# Reading an Antibody Interface on a STAS-like Domain Protein

The target was a STAS-like domain-containing protein from Gammaproteobacteria, and the binder was an antibody Fv, made of one heavy and one light variable domain. Every structure and binding outcome below was calculated by a model; nothing was measured.

Target sequence: MNTIKVFELSGKNAVSIQGGRKLHEKIKDDLLAGRSVELDFEGVKIFASPFFNSSIGVFIKDIPIQTLMQRLEVKNLEQNGKELLNHVIDNAIRYYKSEGSIKNAFDEDPSEH

Starting binder, heavy and light chains: VH: QVQLKQSDAELVKPGASVKISCKASGYAFKGLHFHWVKQKPEQGLDWIGYIGLFIGFIKYNEKFKDKVTLTADKSSSTASMHLNSLTSEDSAVYFCKRNDGGTAYWGQGTTLTVSS VL: DILMTQSHKFMSTSVGDRVSITCKASQDVGDDVAWYQQKPGRSPKVLIYSASNRQTGVPDRFTGSGSGTDFTLTISNVQSEDLTDYFCQQHGNHQETFGVGTKLELK

In silico complex, binder last:
Amino acid sequence: MNTIKVFELSGKNAVSIQGGRKLHEKIKDDLLAGRSVELDFEGVKIFASPFFNSSIGVFIKDIPIQTLMQRLEVKNLEQNGKELLNHVIDNAIRYYKSEGSIKNAFDEDPSEH
Amino acid sequence: QVQLKQSDAELVKPGASVKISCKASGYAFKGLHFHWVKQKPEQGLDWIGYIGLFIGFIKYNEKFKDKVTLTADKSSSTASMHLNSLTSEDSAVYFCKRNDGGTAYWGQGTTLTVSS
Amino acid sequence: DILMTQSHKFMSTSVGDRVSITCKASQDVGDDVAWYQQKPGRSPKVLIYSASNRQTGVPDRFTGSGSGTDFTLTISNVQSEDLTDYFCQQHGNHQETFGVGTKLELK
Repeated sequence: MNTIKVFELSGKNAVSIQGGRKLHEKIKDDLLAGRSVELDFEGVKIFASPFFNSSIGVFIKDIPIQTLMQRLEVKNLEQNGKELLNHVIDNAIRYYKSEGSIKNAFDEDPSEH
Repeated sequence: QVQLKQSDAELVKPGASVKISCKASGYAFKGLHFHWVKQKPEQGLDWIGYIGLFIGFIKYNEKFKDKVTLTADKSSSTASMHLNSLTSEDSAVYFCKRNDGGTAYWGQGTTLTVSS
Repeated sequence: DILMTQSHKFMSTSVGDRVSITCKASQDVGDDVAWYQQKPGRSPKVLIYSASNRQTGVPDRFTGSGSGTDFTLTISNVQSEDLTDYFCQQHGNHQETFGVGTKLELK
């Protein structure tokens, strides 16, 4: 299991899209290959949705949620960060489910003969 | 098909604590949250709160925050509700529930009787 | 907290009639309302979700309508097995609240 100290990537403030993308790139190969990853948020104090969307939320596009839940562990995340991440994940599940429905509708173009 | 199996009915004395469990099976394990609901005889339904399996975030109805502790175990797909300092007001049927899109799946209920 | 108000705890009807059960949210919940039927000793059963979508296996005499704050469950051609309890529920703010329920009785 690979443990990532998020503070070393973002510092105190896990708020930006850019910070989230750095974390995403750090862990995506392990998660896609079926390896487990642990995110340690010790020292991270301020959270925003752009960070969580770009680091974790986007995985829901490519990884079934039950599989992601088993591969990704989070520790030392303060209560306000847990709440925000919980809502980011819920929103991502709805968004990528809706995007898939829109994509399927376009993929069924009658001109596909 | 999602199925929710709750633990058996409990008869306990005032002042004790009890654990009521809910195991999800038969899946796709759709949705991440286990919700808990209280129903006293001939009364409406009181939402207690939820626990998420993924992040472990817990949301309590303020009415229950000092009475109830929610826990969950990812590996067994089991959520548990711990009730402390039981009184006769805690006598009720307790349901676990999981949402799936706009609909929901309910456990069979666990009857708790607090009797001196 | 969002309150869900069912105006009648009891409603009387006859088999074959049309009855409407109303529920009012204290603030706008969009379409995030479900209707449940509950028979004695049983778990609640979803009839309607997302305000107007009938759950699979629910007879088409059950219809839901409304959005925002005012919601209605309508039962056309009431059957004897429909004489039981009905609850509305909102899911619009990451919390859930239920109406106190309406018991549908034979008159």

Residues are numbered straight along each chain, not by an antibody numbering scheme.

## The site and the starting contacts

The site combined two helical stretches of the target, around Ile65 to Gln70 and Gln79 to Lys97, with a short strand, Leu72 to Val74, between them. Ile65, Leu68, Met69, Leu72, Ile89 and Ile93 offered a greasy surface. Nearby lay polar Asn86 and charged Glu73, Lys82, Glu83, Asp90 and Lys97.

In the starting model the heavy chain did most of the work. Phe54 in CDR-H2 sat against the greasy patch, flanked by Leu53, Ile55 and Phe57, while His33 and Tyr50 hydrogen-bonded to target Asn86. Each candidate altered the current lead, and replaced it only if predicted to bind better.

## The heart of CDR-H1 and CDR-H2

Now, when it comes to heavy-chain H33Y, in CDR-H1, binding to the target was predicted to get much worse. His33 had hydrogen-bonded to target Asn86; Tyr33 lay against Asn86 and Asp90 instead. The binder shifted, and heavy Tyr50 lost its own hydrogen bond to Asn86. The larger ring probably disturbed a closely fitted spot. The lead stood.

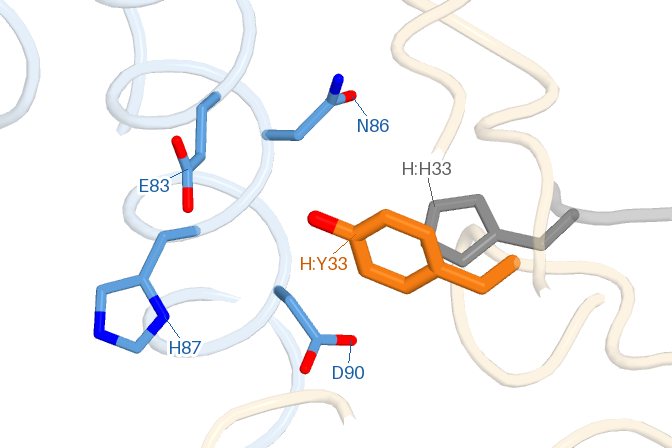
Heavy-chain H33Y near target Glu83, Asn86, His87 and Asp90, with the old side chain in gray, the new one in orange and target residues in blue. Each close-up shows one of several predicted models, with close polar atoms joined by dashes; a bond that most other predictions lack is treated as absent in the text.

The next candidate joined three heavy-chain substitutions, K30P + F54P + I58F. With them, the binder was predicted to hold the target far less firmly, and the model found no reliable placement for it. In the lead, Phe54 covered target Ile65, Leu68, Met69, Leu72 and Ile89, whereas Lys30 made no lasting contact and Ile58 only grazed Gln79. Losing the broad aromatic ring at 54 may have mattered, but the three changes cannot be separated. The lead was kept.

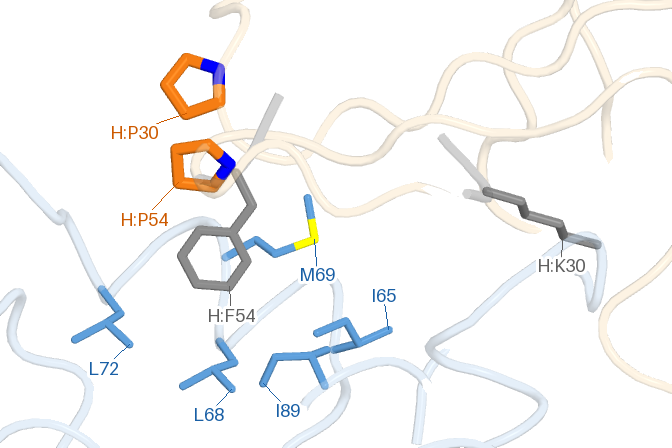
Heavy-chain F54P and K30P, with target Ile65, Leu68, Met69, Leu72 and Ile89.

Predicted affinity for the target after heavy-chain A28I, in CDR-H1: essentially unchanged. Ala28 had no lasting contact with the target, and Ile28 merely brushed Gln66. The added greasy bulk seems to have found little to bury against. The substitution was not carried forward.

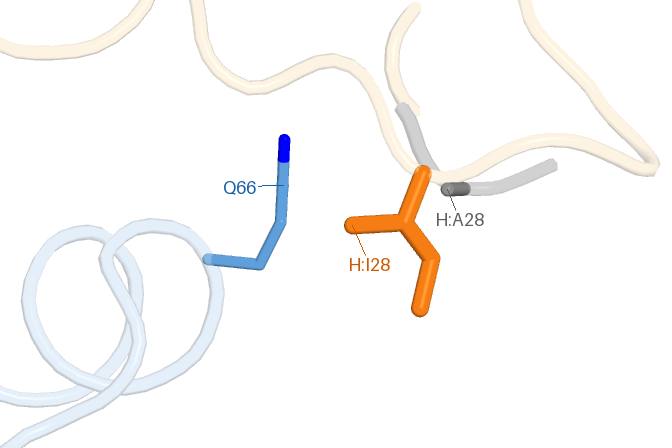
Heavy-chain A28I beside target Gln66.

Heavy-chain L32A + F54D + I55L came next. Against the running best, the trio was predicted to leave a much poorer binder, again without a trustworthy pose. Leu32 had rested on target Ile65 and Ile93, Phe54 on the greasy patch, and Ile55 on Lys82, Leu85 and Ile89. A negative charge at 54 probably suited that oily surface badly, though the other two changes may have contributed. The lead stayed.

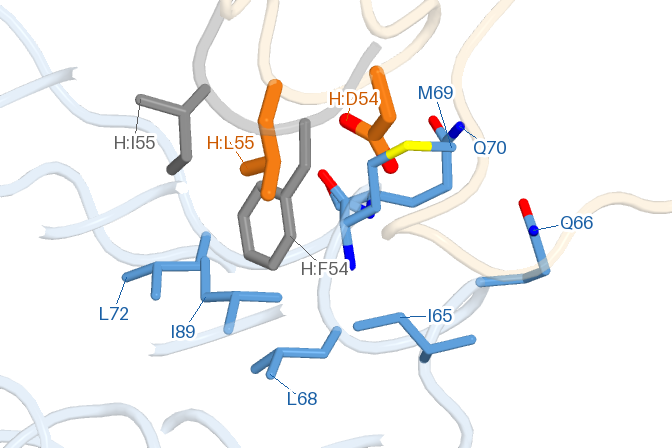
Heavy-chain I55L and F54D laid onto the earlier pose, near target Ile65, Gln66, Leu68, Met69, Gln70, Leu72 and Ile89.

A single substitution followed: the F54L form of the heavy chain was predicted to grip the target less tightly. Leu54 still touched target Met69 and Ile89 but gave up Ile65, Leu68 and Leu72. The pose moved, and heavy Leu32 and His33 gained contact with Asp90 without making up the difference. Leucine is greasy but smaller than phenylalanine, so it likely filled the patch less well. Phe54 remained in the lead.

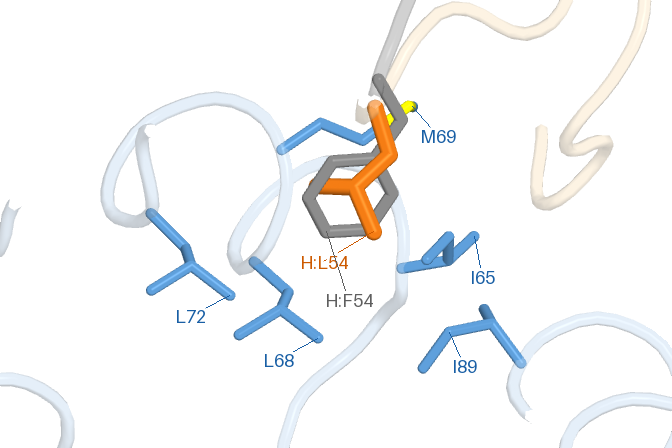
Heavy-chain F54L with target Ile65, Leu68, Met69, Leu72 and Ile89.

F54L then returned in company, as heavy-chain F54L + I55W + F57Y. The model suggested that this set strongly hinders recognition of the target, and it gave no dependable pose. In the lead, Ile55 sat against target Lys82, Leu85 and Ile89, and Phe57 against Gln79, Lys82, Glu83 and Asn86. F54L alone had already been unfavorable; tryptophan's extra bulk at 55 may have added to the trouble, but this candidate could not show that. It was set aside.

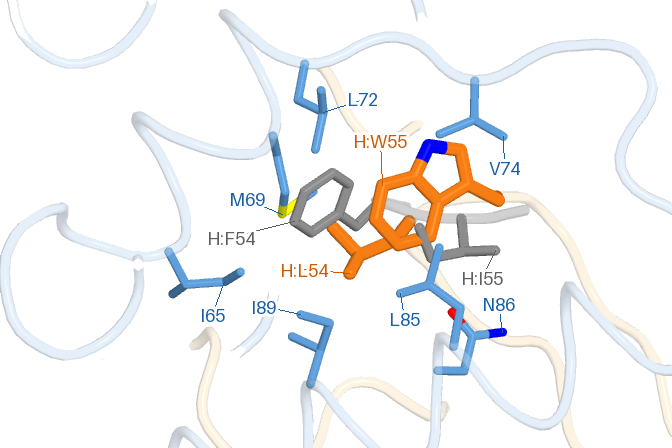
Heavy-chain I55W and F54L near target Ile65, Met69, Leu72, Val74, Leu85, Asn86 and Ile89.

Now, when it comes to heavy-chain Y50F + L53V + F54I, all in CDR-H2, binding was predicted to get much worse. The binder settled in a different pose. Phe50 lay on target Gln66 and Met69, having lost the hydrogen bond Tyr50 made to Asn86; Val53 lost its predecessor's contact with Met69; and Ile54 met only Val74. Phenylalanine lacks tyrosine's hydroxyl, which probably explains the missing bond, but not how much each change cost. The lead was unaltered.

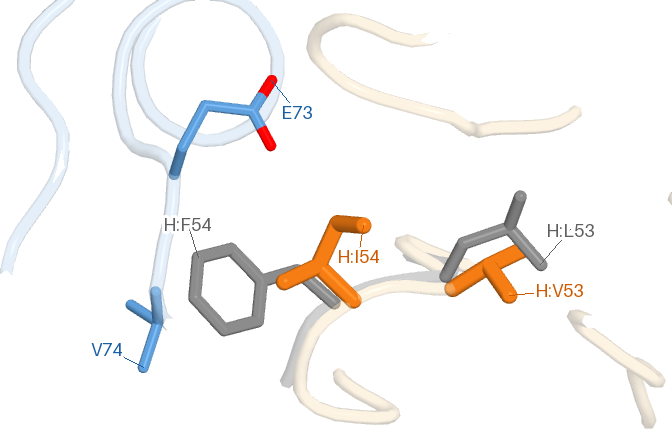
Heavy-chain F54I and L53V in the new pose, with target Glu73 and Val74.

## The outer turn of CDR-H1

With heavy-chain F29T, the binder was predicted to hold the target more firmly. Phe29 had contributed a backbone hydrogen bond to target Gln66, while Thr29 itself only skimmed Ile65. Its neighbors took over: Tyr27 rested on Gln66, Ala28 made a backbone hydrogen bond to it, and Lys30 reached Ile93. A smaller, more polar side chain may have let this turn settle better. Thr29 was carried forward in a new lead.

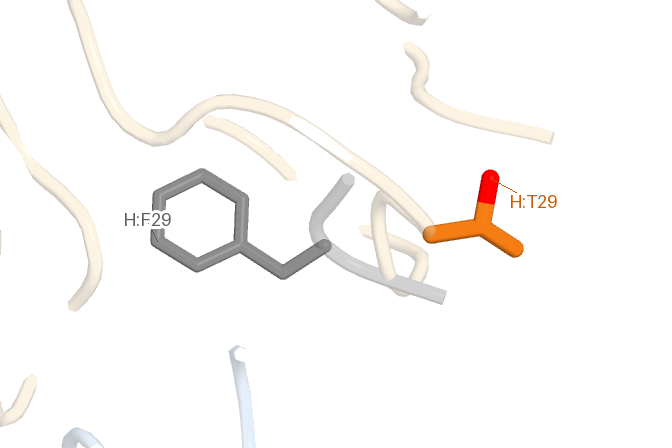
Heavy-chain F29T in the new pose, with no target residue close enough to be drawn.

Predicted affinity for the target after heavy-chain Y27D: greatly reduced. Tyr27 had lain against target Gln66; Asp27 kept no lasting contact. The pose shifted, taking away the backbone bond from Ala28 to Gln66, the Lys30 contact with Ile93 and a hydrogen bond from His33 to Asp90. Aspartate, small and charged, probably could not replace the aromatic surface. Tyr27 stayed.

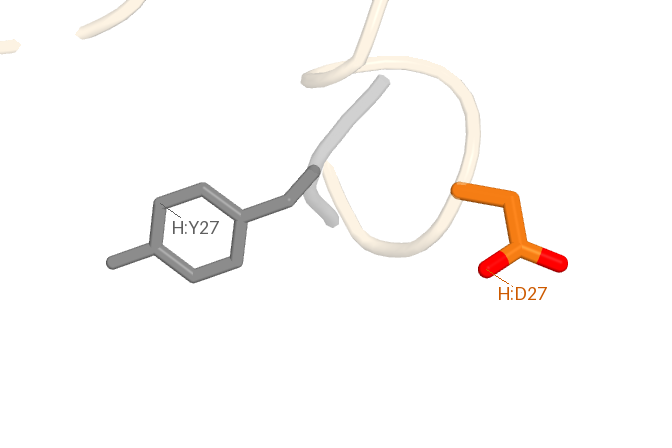
Heavy-chain Y27D in the new pose, with no target residue close enough to be drawn.

Next came position 31 of the heavy chain. Against the running best, G31W was predicted to leave a much poorer binder. Gly31 had only grazed target Ile93, whereas Trp31 spread over Ile65, Ile89 and Ile93, and heavy Lys59 gained a salt bridge with Glu83. Yet the pose shifted, and the contacts of Tyr27, Ala28 and Lys30 with the target disappeared. The large ring probably pushed the loop out of place, so new contacts did not mean a better fit. Glycine was retained.

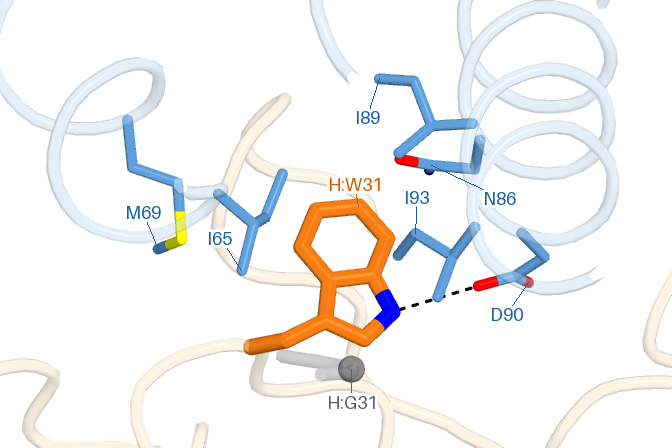
Heavy-chain G31W near target Ile65, Met69, Asn86, Ile89, Asp90 and Ile93.

Another candidate combined heavy-chain G31R + F57I with light-chain D31T. This form was predicted to grip the target far less tightly. Arg31 formed a salt bridge with target Asp90, but Ile57 kept only Glu83 and Asn86 of Phe57's four contacts, and light Thr31 lost a faint touch on Arg94. Heavy His33 and Tyr50 also lost their hydrogen bonds to the target. One new charge pair evidently did not compensate, though the blame cannot be divided. None of the three was kept.

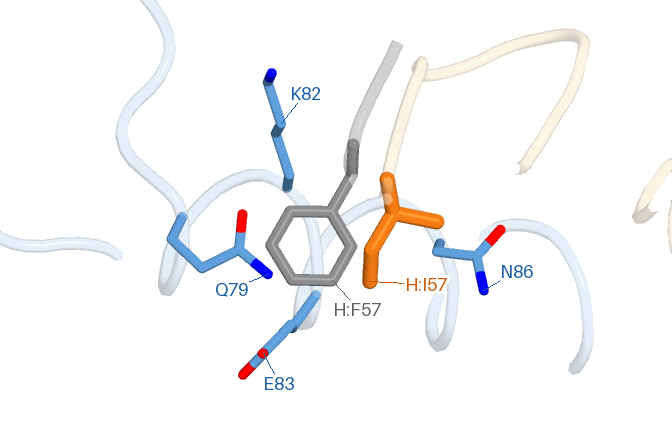
Heavy-chain F57I with target Gln79, Lys82, Glu83 and Asn86.

## CDR-H2 meets the polar edge

The next set paired heavy-chain G52N + F57Y with light-chain H91Y. The model suggested that together they enhance recognition of the target. Gly52 had made no lasting contact; Asn52 hydrogen-bonded to target Asn86. Tyr57 kept Phe57's contacts with Gln79, Lys82, Glu83 and Asn86, and light Tyr91 lightly touched Arg94. Heavy Leu32 also gained Ile89 and Asp90, although Tyr27, Ala28 and Lys30 lost their contacts. Added polarity probably suited this edge, but no single change can claim the gain. All three joined Thr29 in the new lead.

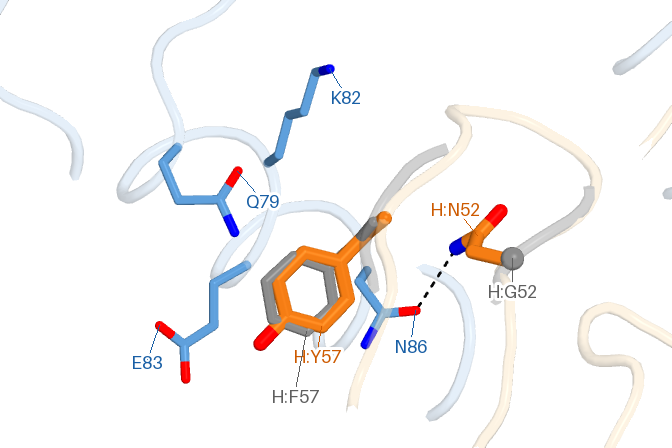
Heavy-chain F57Y and G52N with target Gln79, Lys82, Glu83 and Asn86.

Now, when it comes to heavy-chain T29V + F54L + Y57F, binding to the target was predicted to get worse. Val29 lost the backbone hydrogen bond that Thr29 now made to target Gln66. Leu54 kept Met69 and Leu72 but not Ile65, Leu68 or Ile89, while Phe57 preserved all four of Tyr57's contacts. The smaller side chain at 54 is a likely contributor, since F54L had been unfavorable alone in the earlier lead. The current lead stood.

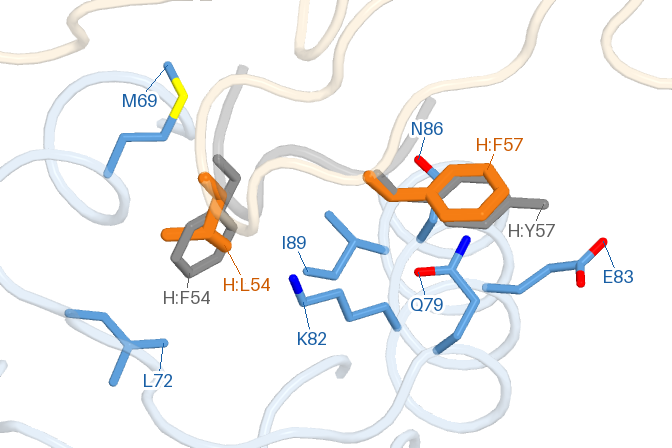
Heavy-chain Y57F and F54L near target Met69, Leu72, Gln79, Lys82, Glu83, Asn86 and Ile89.

## CDR-H1 in its new setting

With heavy-chain H33F, the binder was predicted to hold the target far less firmly. His33 had hydrogen-bonded to target Asn86 and lain against Asp90; Phe33 kept only Asp90. The pose shifted, and heavy Leu32 lost Ile89 and Asp90. Phenylalanine is larger and cannot hydrogen-bond through its side chain, which probably made it a poor substitute. His33 was retained.

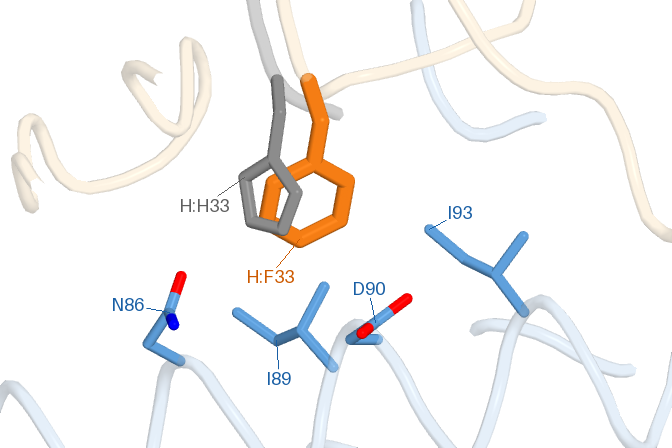
Heavy-chain H33F with target Asn86, Ile89, Asp90 and Ile93.

Predicted affinity for the target after heavy-chain K30S: about unchanged. Lys30 had only skimmed target Ile65 and Gln66, and Ser30 was just as loosely placed near Ile65, Ile93 and Lys97. Some neighboring contacts vanished, including those of Leu32 and His33 with Asp90, without a matching drop. The long charged side chain was apparently not needed here. The lead did not change.

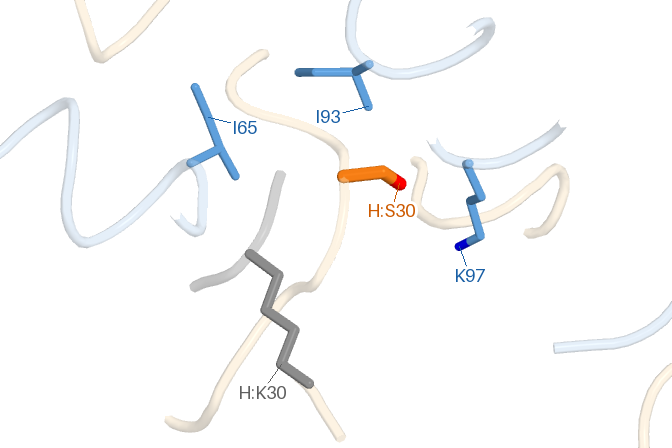
Heavy-chain K30S in the new pose, with target Ile65, Ile93 and Lys97.

One position along, against the running best, heavy-chain L32P was predicted to leave the binder about as good as before. Leu32 had touched target Ile65, Ile89, Asp90 and Ile93; Pro32 kept only Ile89, and heavy Ile55 lost Val74. The contacts alone do not explain why so little changed. Leu32 stayed in the lead.

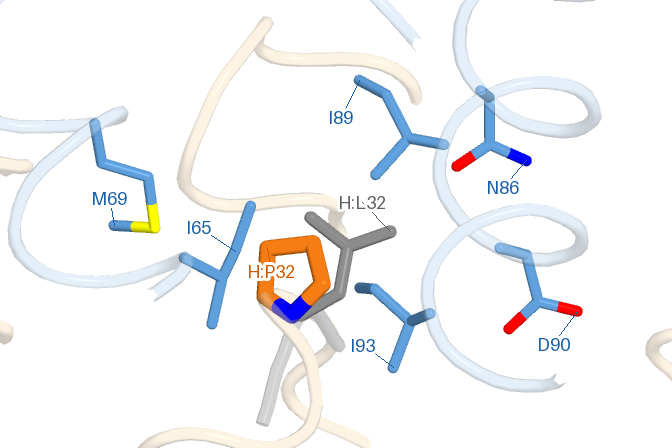
Heavy-chain L32P near target Ile65, Met69, Asn86, Ile89, Asp90 and Ile93.

The heavy-chain K30P + L32F + G101K form was predicted to grip the target less tightly. Phe32 covered target Ile65, Met69, Ile89 and Ile93, but His33 lost Asp90, Phe54 lost Ile65 and Ile55 lost Val74. Lys101, in CDR-H3, gave up a faint touch on Lys97, where like charges would be expected to repel. Which change did the harm remains open, and none was adopted.

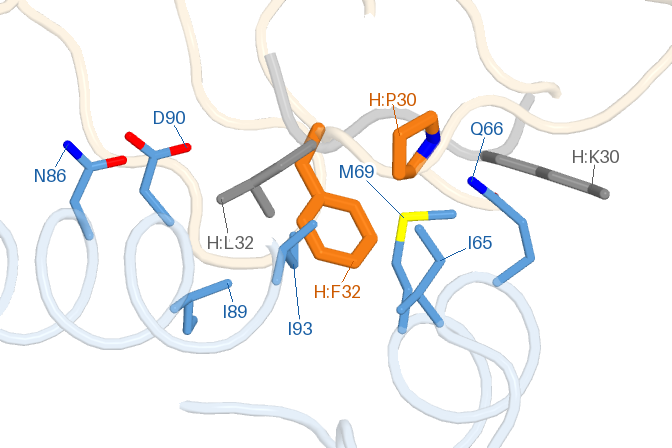
Heavy-chain L32F and K30P near target Ile65, Gln66, Met69, Asn86, Ile89, Asp90 and Ile93.

A further candidate brought together heavy-chain T29F + D100E and light-chain H94Y. The model suggested that the combination strongly hinders recognition of the target. Phe29 kept the backbone hydrogen bond to Gln66, but Glu100 lost Asp100's salt bridge with Lys97, despite having the same charge. Light Tyr94 left His87 and Asp90 and only grazed Asp109. The longer acid may have fitted less well, but the shifted pose blurs the cause. The lead was unchanged.

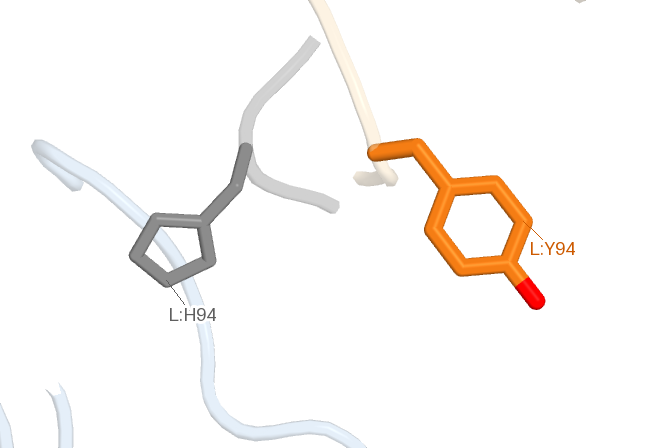
Light-chain H94Y in the new pose, with no target residue close enough to be drawn.

## What this target wants from a binder

The best design overall was the lead carrying heavy-chain F29T + G52N + F57Y and light-chain H91Y. It was predicted to bind far better than the starting binder.

Final binder, heavy and light chains: VH: QVQLKQSDAELVKPGASVKISCKASGYATKGLHFHWVKQKPEQGLDWIGYINLFIGYIKYNEKFKDKVTLTADKSSSTASMHLNSLTSEDSAVYFCKRNDGGTAYWGQGTTLTVSS VL: DILMTQSHKFMSTSVGDRVSITCKASQDVGDDVAWYQQKPGRSPKVLIYSASNRQTGVPDRFTGSGSGTDFTLTISNVQSEDLTDYFCQQYGNHQETFGVGTKLELK

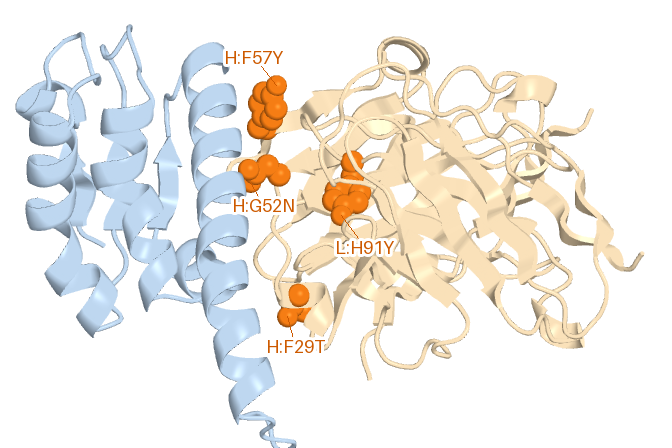
The whole final complex, with the target in pale blue, the binder in pale orange and the side chains that differ from the start as orange spheres.

The predictions favor a large aromatic side chain at heavy 54, set into the target's greasy patch. Leucine was worse there alone, and proline, aspartate and isoleucine appeared only in losing combinations. They also favor histidine at heavy 33, facing Asn86 and Asp90, since tyrosine and phenylalanine each failed alone.

In the outer turn of CDR-H1, they favor threonine over phenylalanine at 29, tyrosine over aspartate at 27, and glycine over tryptophan at 31. Positions 28, 30 and 32 looked more forgiving: isoleucine, serine and proline, respectively, changed little when tried alone.

Along the polar edge, Asn52 and Tyr57 are favored together with light Tyr91, but only as a set. Asp100 facing Lys97 looks worth keeping, though it was tested only in company. Above all, the predictions advise against bulk at 31 or 33, a shrunken or charged side chain at 54, and judging a substitution by the new contacts it gains while the rest of the interface slips.